Designing a minibinder for an NlpE-like protein

The surface covered by the binder combines exposed strands, nearby loops, and a mix of hydrophobic and charged side chains. It belongs to an NlpE-like protein from Pseudoalteromonas, possibly a single domain of it.

Target sequence: MKRTSILLGVSLVAGCNHLATSQAAWTMTKQGLTYQGKLIDQHSAKELTCSECVVTQQTMLTPFGPSYYTKLHIGGQLKAIWGQSPRAELFIPNNTGRTLITLKKGQQPDSWQALFNGKRHLIYSAQSQQLTIGAVDYTLLVTPSKQAQNFTYNLLVNRP

Starting binder, 83 residues: MLKKEKMKVKGLNVKVEVNIYPSDEEGEYYLVVQFTVEKPDGSENITEVIFPLKMENDEVKISDEELEKYYKEGLEKFEKSLQ

The two are predicted to dock like this:
Amino acid sequence: MKRTSILLGVSLVAGCNHLATSQAAWTMTKQGLTYQGKLIDQHSAKELTCSECVVTQQTMLTPFGPSYYTKLHIGGQLKAIWGQSPRAELFIPNNTGRTLITLKKGQQPDSWQALFNGKRHLIYSAQSQQLTIGAVDYTLLVTPSKQAQNFTYNLLVNRP
Amino acid sequence: MLKKEKMKVKGLNVKVEVNIYPSDEEGEYYLVVQFTVEKPDGSENITEVIFPLKMENDEVKISDEELEKYYKEGLEKFEKSLQ
Repeated sequence: MKRTSILLGVSLVAGCNHLATSQAAWTMTKQGLTYQGKLIDQHSAKELTCSECVVTQQTMLTPFGPSYYTKLHIGGQLKAIWGQSPRAELFIPNNTGRTLITLKKGQQPDSWQALFNGKRHLIYSAQSQQLTIGAVDYTLLVTPSKQAQNFTYNLLVNRP
Repeated sequence: MLKKEKMKVKGLNVKVEVNIYPSDEEGEYYLVVQFTVEKPDGSENITEVIFPLKMENDEVKISDEELEKYYKEGLEKFEKSLQ
């Protein structure tokens, strides 16, 4: 639906908490996910304080080593994940289930073939990617790690 | 859900849930043993132990004996991770 969003800020001024949790407050940069212009990593995400924010941590013990996630829920809905994975499999725990993305090294430097929705998708490290998985839109940033074939990722749920 | 229990592990209240999830890789599946620890302040920490499974005949079936084996192995790995 193409909606001419004449955002009448006058009626939204009284809702500062709403603006703080809105999609406009979150931006994916090539350095990572930012909230109100401030870069947030997996450690500083624990310090986020906003209306109805809940930050949880999750460890997944895989045959290839531990994977770590820091997740933000706002109003009971998943909003963001800061993850570290020992190998090219990402479990995205969300409100409706789990999604697995398999990343295989691509032919070009810093490229990956991402398997999801039964299809192969080309993505690149250090570049945000827009993904639709099931009925949910995401912004994904994958960053190679120097530690033991690990990589990190930042995931943003684009308006649940 | 294959199993759901509450227990105490090293003094912590732990909820254990066992599920099977599909992979996009050629009909592969994972058995996941999830441990949720509720801290006194109401927050939760989640640890999951993952076991790859292979599909047979378009179904993933697991016997009670196999489920118990994965559950026990998952619990052992979880307890070790609490170090």

Every structure and binding effect here is computed, not measured. Each round applies several swaps to the parent sequence, the best design so far, and is judged against it. Swaps always name binder residues. At the start, the binder's fourth strand pairs its backbone with target Thr59 and Leu61.

What happens when Val33 goes to Thr, Met55 to Leu and Asp64 to Glu? The calculation disfavors the variant. These positions, in the third strand, a loop and the helix, have no lasting contact with the target, so contacts do not explain why the model can no longer place the binder reliably.

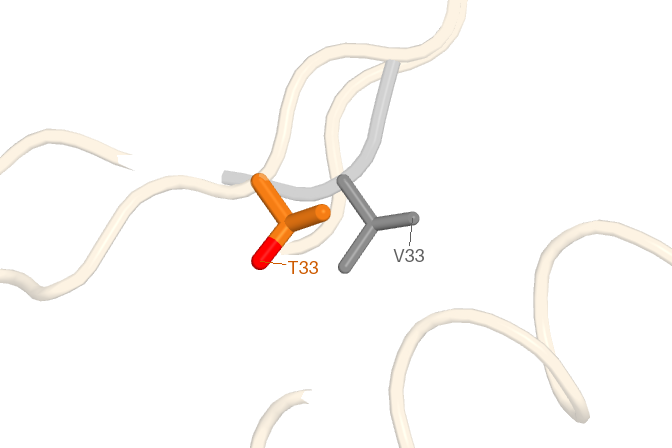
Val33 to Thr, with the old side chain gray and the new one orange; target residues, blue in close-ups, are too distant to appear. Throughout, dashed lines are the polar contacts of just the one model drawn; the discussion ignores those that don't recur across predictions.

How do Asp24 to Glu, Tyr30 to Lys and Glu44 to Ile fare? Predicted binding is weaker, and the pose becomes uncertain. In the parent sequence, loop residue Asp24 rests against target Phe116, third-strand Tyr30 lies on target Phe91, and fourth-strand Glu44 grazes target Gln57. Lysine may be a poor substitute for a ring against phenylalanine.

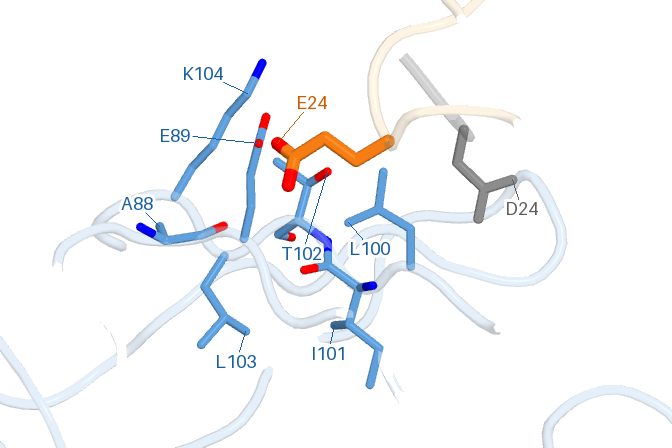
Asp24 to Glu, overlaid on the earlier pose, near target Leu100, Thr102 and Lys104.

What about Glu25 to Arg, Tyr30 to His and Ile46 to Met? By the model, this binder is much less likely to bind, and it finds no dependable placement. Loop residue Glu25 forms a salt bridge with target Lys104, which arginine would probably repel. The other swaps disturb Tyr30 on target Phe91 and fourth-strand Ile46 on target Gln58.

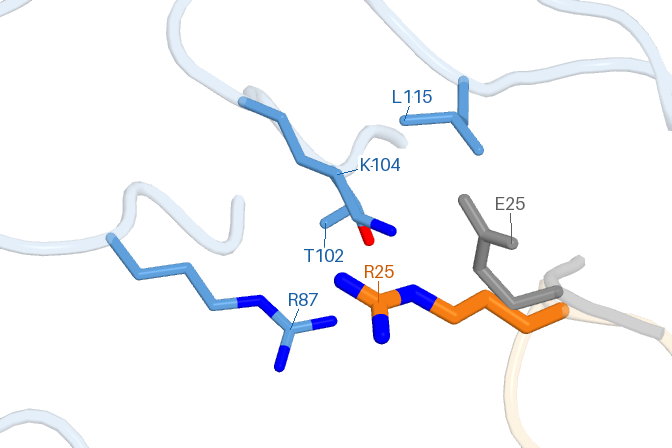
Glu25 to Arg, with target Arg87, Lys104 and Leu115.

What comes of Glu25 to Tyr, Tyr30 to Phe and Val49 to Leu? The set is strongly disfavored by the calculation, with no trustworthy complex. Again the acid facing target Lys104 is gone, a plausible cause. However, position 30 also loses its hydroxyl, and a longer side chain replaces fourth-strand Val49 against target Leu61.

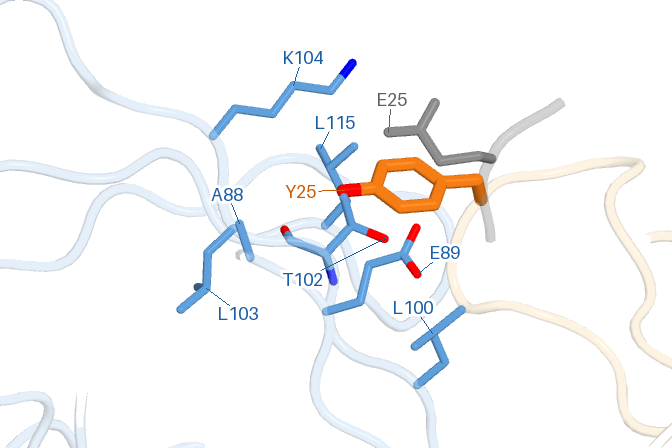
Glu25 to Tyr, overlaid on the earlier pose, near target Thr102, Lys104 and Leu115.

How does the fourth strand take Glu44 to Ile, Ile46 to Leu, Glu48 to Arg and Val49 to Ile? Predicted binding is far weaker, and the docking is unresolved. Glu48 is central to the strand pairing, and its side chain hydrogen-bonds to target Gln58 and forms a salt bridge with target Arg98. Arginine would bring like charges together, though the other swaps may contribute.

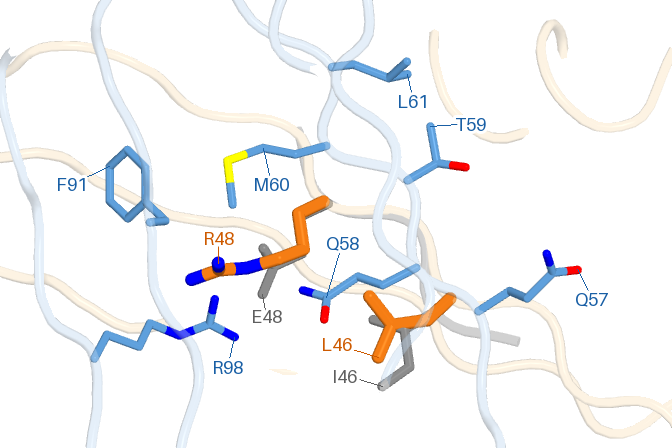
Glu48 to Arg and Ile46 to Leu, overlaid on the earlier pose, near target Gln58, Thr59 and Arg98.

What do Glu44 to Gln and Glu48 to Lys do? The model rates binding much less likely and cannot settle on a pose. Since Glu44 only brushes the target, the likelier cause is trading the acid beside target Arg98 for a positive charge.

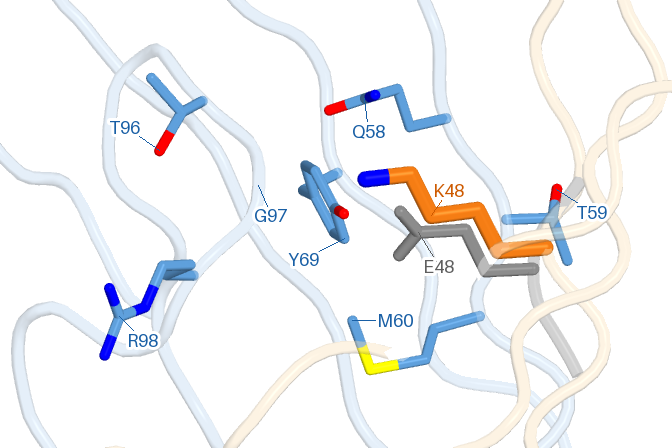
Glu48 to Lys, with target Gln58, Met60 and Arg98.

What follows from Tyr30 to Ala, Glu44 to Asp, Ile46 to Val and Glu48 to Asn? The calculation strongly disfavors them, leaving the binding mode unclear. Short, neutral asparagine cannot form a salt bridge with target Arg98, while alanine and valine offer less surface to target Phe91 and Gln58. Any of these losses could matter.

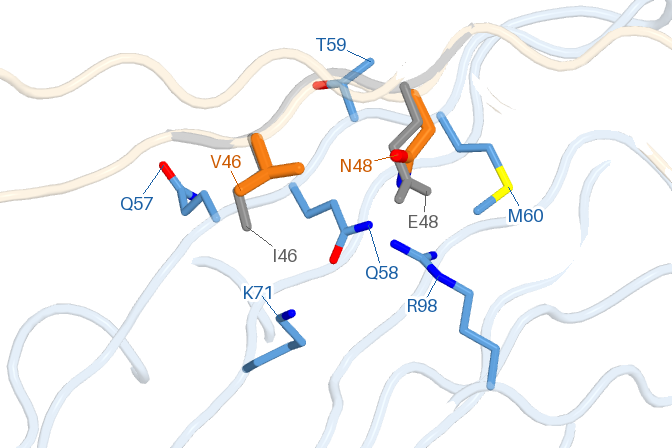
Glu48 to Asn and Ile46 to Val, overlaid on the earlier pose, near target Gln58, Met60 and Arg98.

What is the effect of Asn45 to Gln, Ile50 to Met and Ser81 to His? Predicted binding is far stronger, and this becomes the parent sequence. In the fourth strand, Met50 keeps isoleucine's contacts with target Met60, Thr62 and Phe91 and its backbone bond to Leu61, and also reaches Pro63. In the helix, His81 settles against target Leu61, which serine only skimmed. Gln45 loses a faint contact with target Gln57, while binder Asp24 gains a backbone bond to target Leu100. Fuller coverage of the hydrophobic patch may explain the gain, but no swap is isolated.

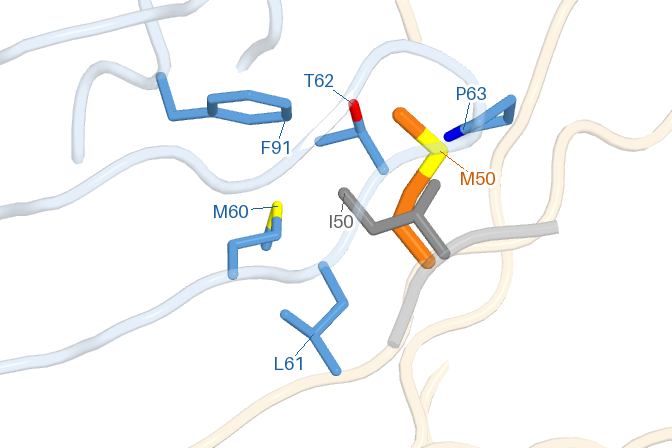
Ile50 to Met, with target Met60, Thr62, Pro63 and Phe91.

Where do Gln34 to Tyr, Ile46 to Ser, Thr47 to Val and Met50 to Tyr lead? To a design much less likely to bind, by the model, and without a reliable pose. A rigid ring may not fit where methionine bends among target Met60, Pro63 and Phe91. Serine also removes bulk beside target Gln58. Gln34, at the fringe of target Arg98, and Thr47, on target Leu61, change too, so the cause stays open.

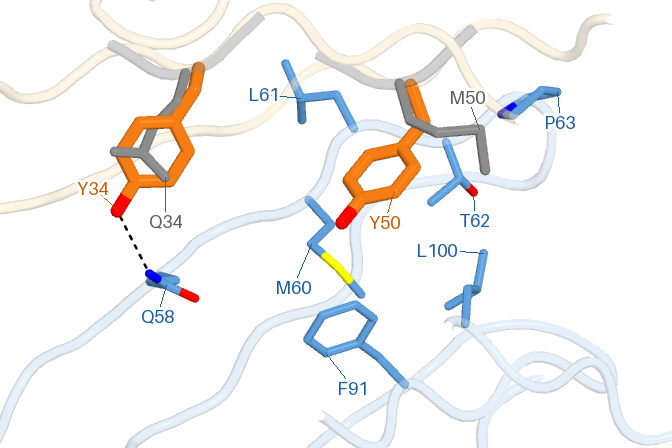
Met50 to Tyr and Gln34 to Tyr, with target Met60, Pro63 and Phe91.

How do Asp24 to Asn and Pro52 to Ile compare? The calculation favors them, and both carry forward. Asp24 lay along target Leu100, Ile101 and Thr102; Asn24 hydrogen-bonds to Thr102 and to the backbone of Leu115, touching both residues. Its amide can donate hydrogen bonds, which aspartate normally cannot. Fourth-strand Ile52 keeps proline's contact with target Pro63 and adds Phe64, extending the hydrophobic interface.

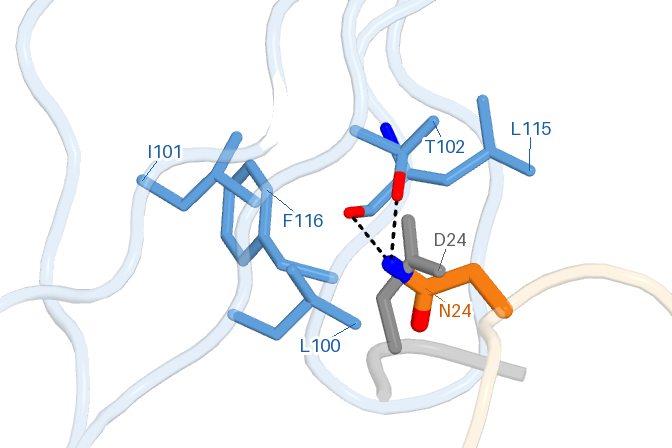
Asp24 to Asn, with target Leu100, Thr102 and Leu115.

What about Asn24 to Asp, Glu28 to Ile, Val32 to Ile and Gln34 to Glu? Predicted binding is weaker. Asp24 still touches target Leu115 but loses asparagine's hydrogen bonds, which supports a preference for the amide. In the third strand, Ile28 stays clear of the target, Ile32 only grazes target Met60 and Phe91, and Glu34 gains a salt bridge with target Arg98 that is apparently not enough.

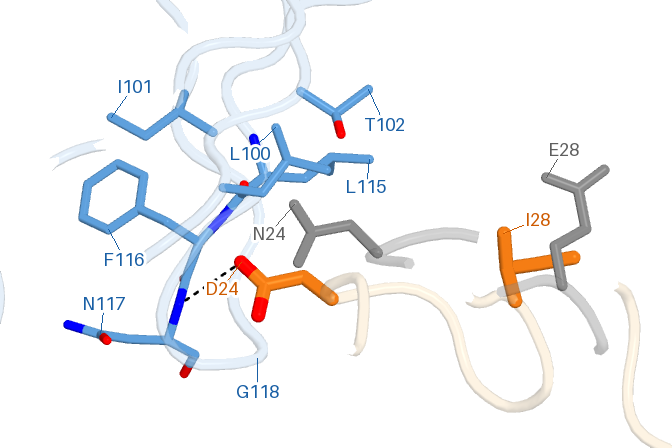
Asn24 to Asp and Glu28 to Ile, with target Thr102, Leu115 and Phe116.

What results from Pro22 to Tyr, Glu25 to Asp and Val49 to Leu? The variant is heavily disfavored by the calculation, and its placement is doubtful. Aspartate keeps the charge but may be too short for target Lys104. Alternatively, replacing second-strand Pro22, which skims target Leu100, could reshape the adjoining loop, or leucine could crowd target Leu61.

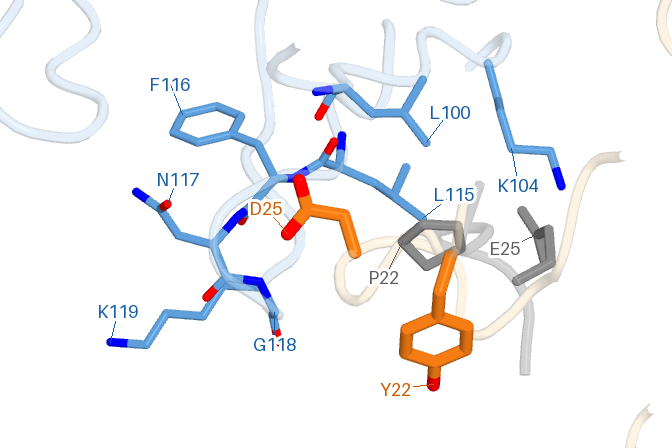
Glu25 to Asp and Pro22 to Tyr, overlaid on the earlier pose, near target Leu100, Lys104 and Leu115.

How does the binder respond to Tyr30 to Asn, Thr47 to Arg and Met50 to Val? It is less likely to bind, by the model. In this parent sequence, Tyr30 hydrogen-bonds to target Glu89 and covers Phe91 and Leu100, whereas asparagine merely brushes Thr99. Position 47 shifts from target Leu61 to Thr59, and Val50 keeps target Met60 but loses Thr62. Thinner hydrophobic packing is the likely cost.

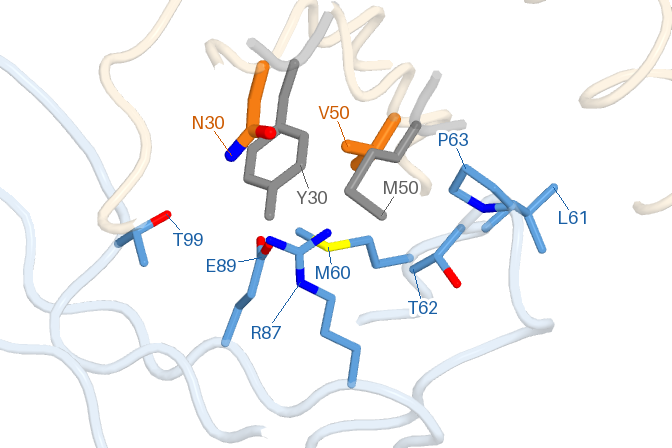
Met50 to Val and Tyr30 to Asn, with target Met60, Thr62, Glu89 and Thr99.

What do Val32 to Lys, Thr47 to Val, Glu56 to Gln and Gly74 to Ala bring? Stronger predicted binding, so all enter the parent sequence. Where Val32 hardly reached target Met60, the long lysine hydrogen-bonds to target Thr99 and the backbone of Gly97. Val47 keeps threonine's contact with target Leu61, now with a nonpolar side chain, and binder Pro22 comes to rest on target Arg98. Gln56 in a loop and Ala74 in the helix make no lasting target contact, though alanine may steady the helix. The credit belongs to the set.

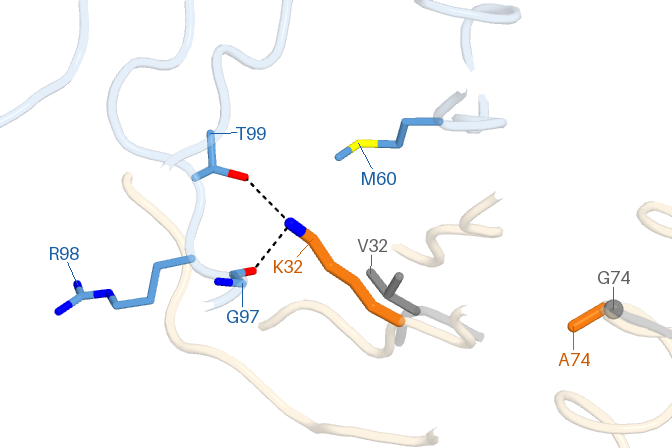
Val32 to Lys and Gly74 to Ala, with target Met60, Gly97, Arg98 and Thr99.

What happens with Tyr30 to Val, Met50 to Gln, Ile52 to Glu and Lys77 to Arg? Predicted binding is much weaker. Val30 keeps target Phe91 but loses tyrosine's contact with Thr99 and hydrogen bond to Thr102. Gln50 loses target Thr62 and the backbone bond to Leu61. Glu52 gives up the hydrophobic contacts and sits near the like charge of target Glu89. In the helix, Arg77 gains contacts with target Leu61 and Pro63, apparently too little to compensate.

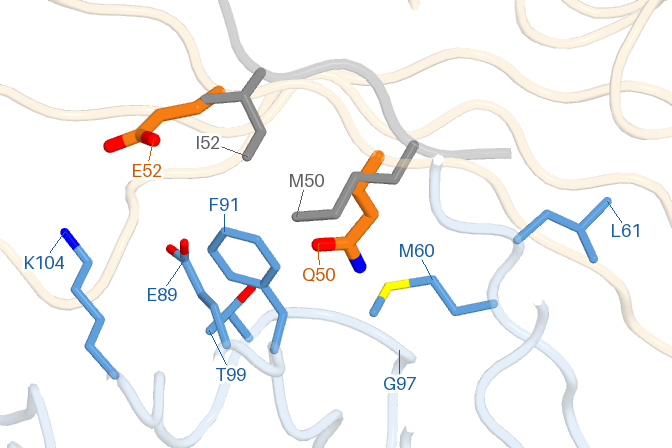
Met50 to Gln and Ile52 to Glu, with target Met60, Leu61, Glu89 and Phe91.

The best design overall comes from round fourteen. The calculation strongly favors it over the start and models its interface with confidence.

Final binder: MLKKEKMKVKGLNVKVEVNIYPSNEEGEYYLKVQFTVEKPDGSEQIVEVMFILKMQNDEVKISDEELEKYYKEALEKFEKHLQ

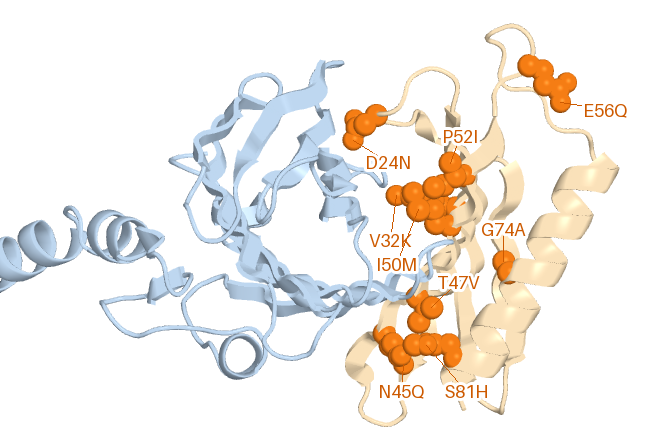
The final complex, with the target pale blue, the binder pale orange and side chains changed from the start as orange spheres.

What does this target want from a binder? The predictions favor a strand paired with target Thr59 and Leu61, carrying binder Ile46 and Glu48 against target Gln58. They favor flexible, nonpolar Met50 and Ile52 over target Met60, Pro63, Phe64 and Phe91, with Val47, Val49 and His81 around target Leu61. Alongside, binder Tyr30 supplies a ring for target Phe91, Lys32 and Asn24 supply hydrogen-bond donors, and Glu25 supplies a long acid for target Lys104 and Arg120. They disfavor designs with a positive charge at binder position 25 or 48, an acid at 52, a small, polar or aromatic residue at 50, or any tested replacement of Tyr30. Because swaps always come in groups, each single-position preference remains an inference.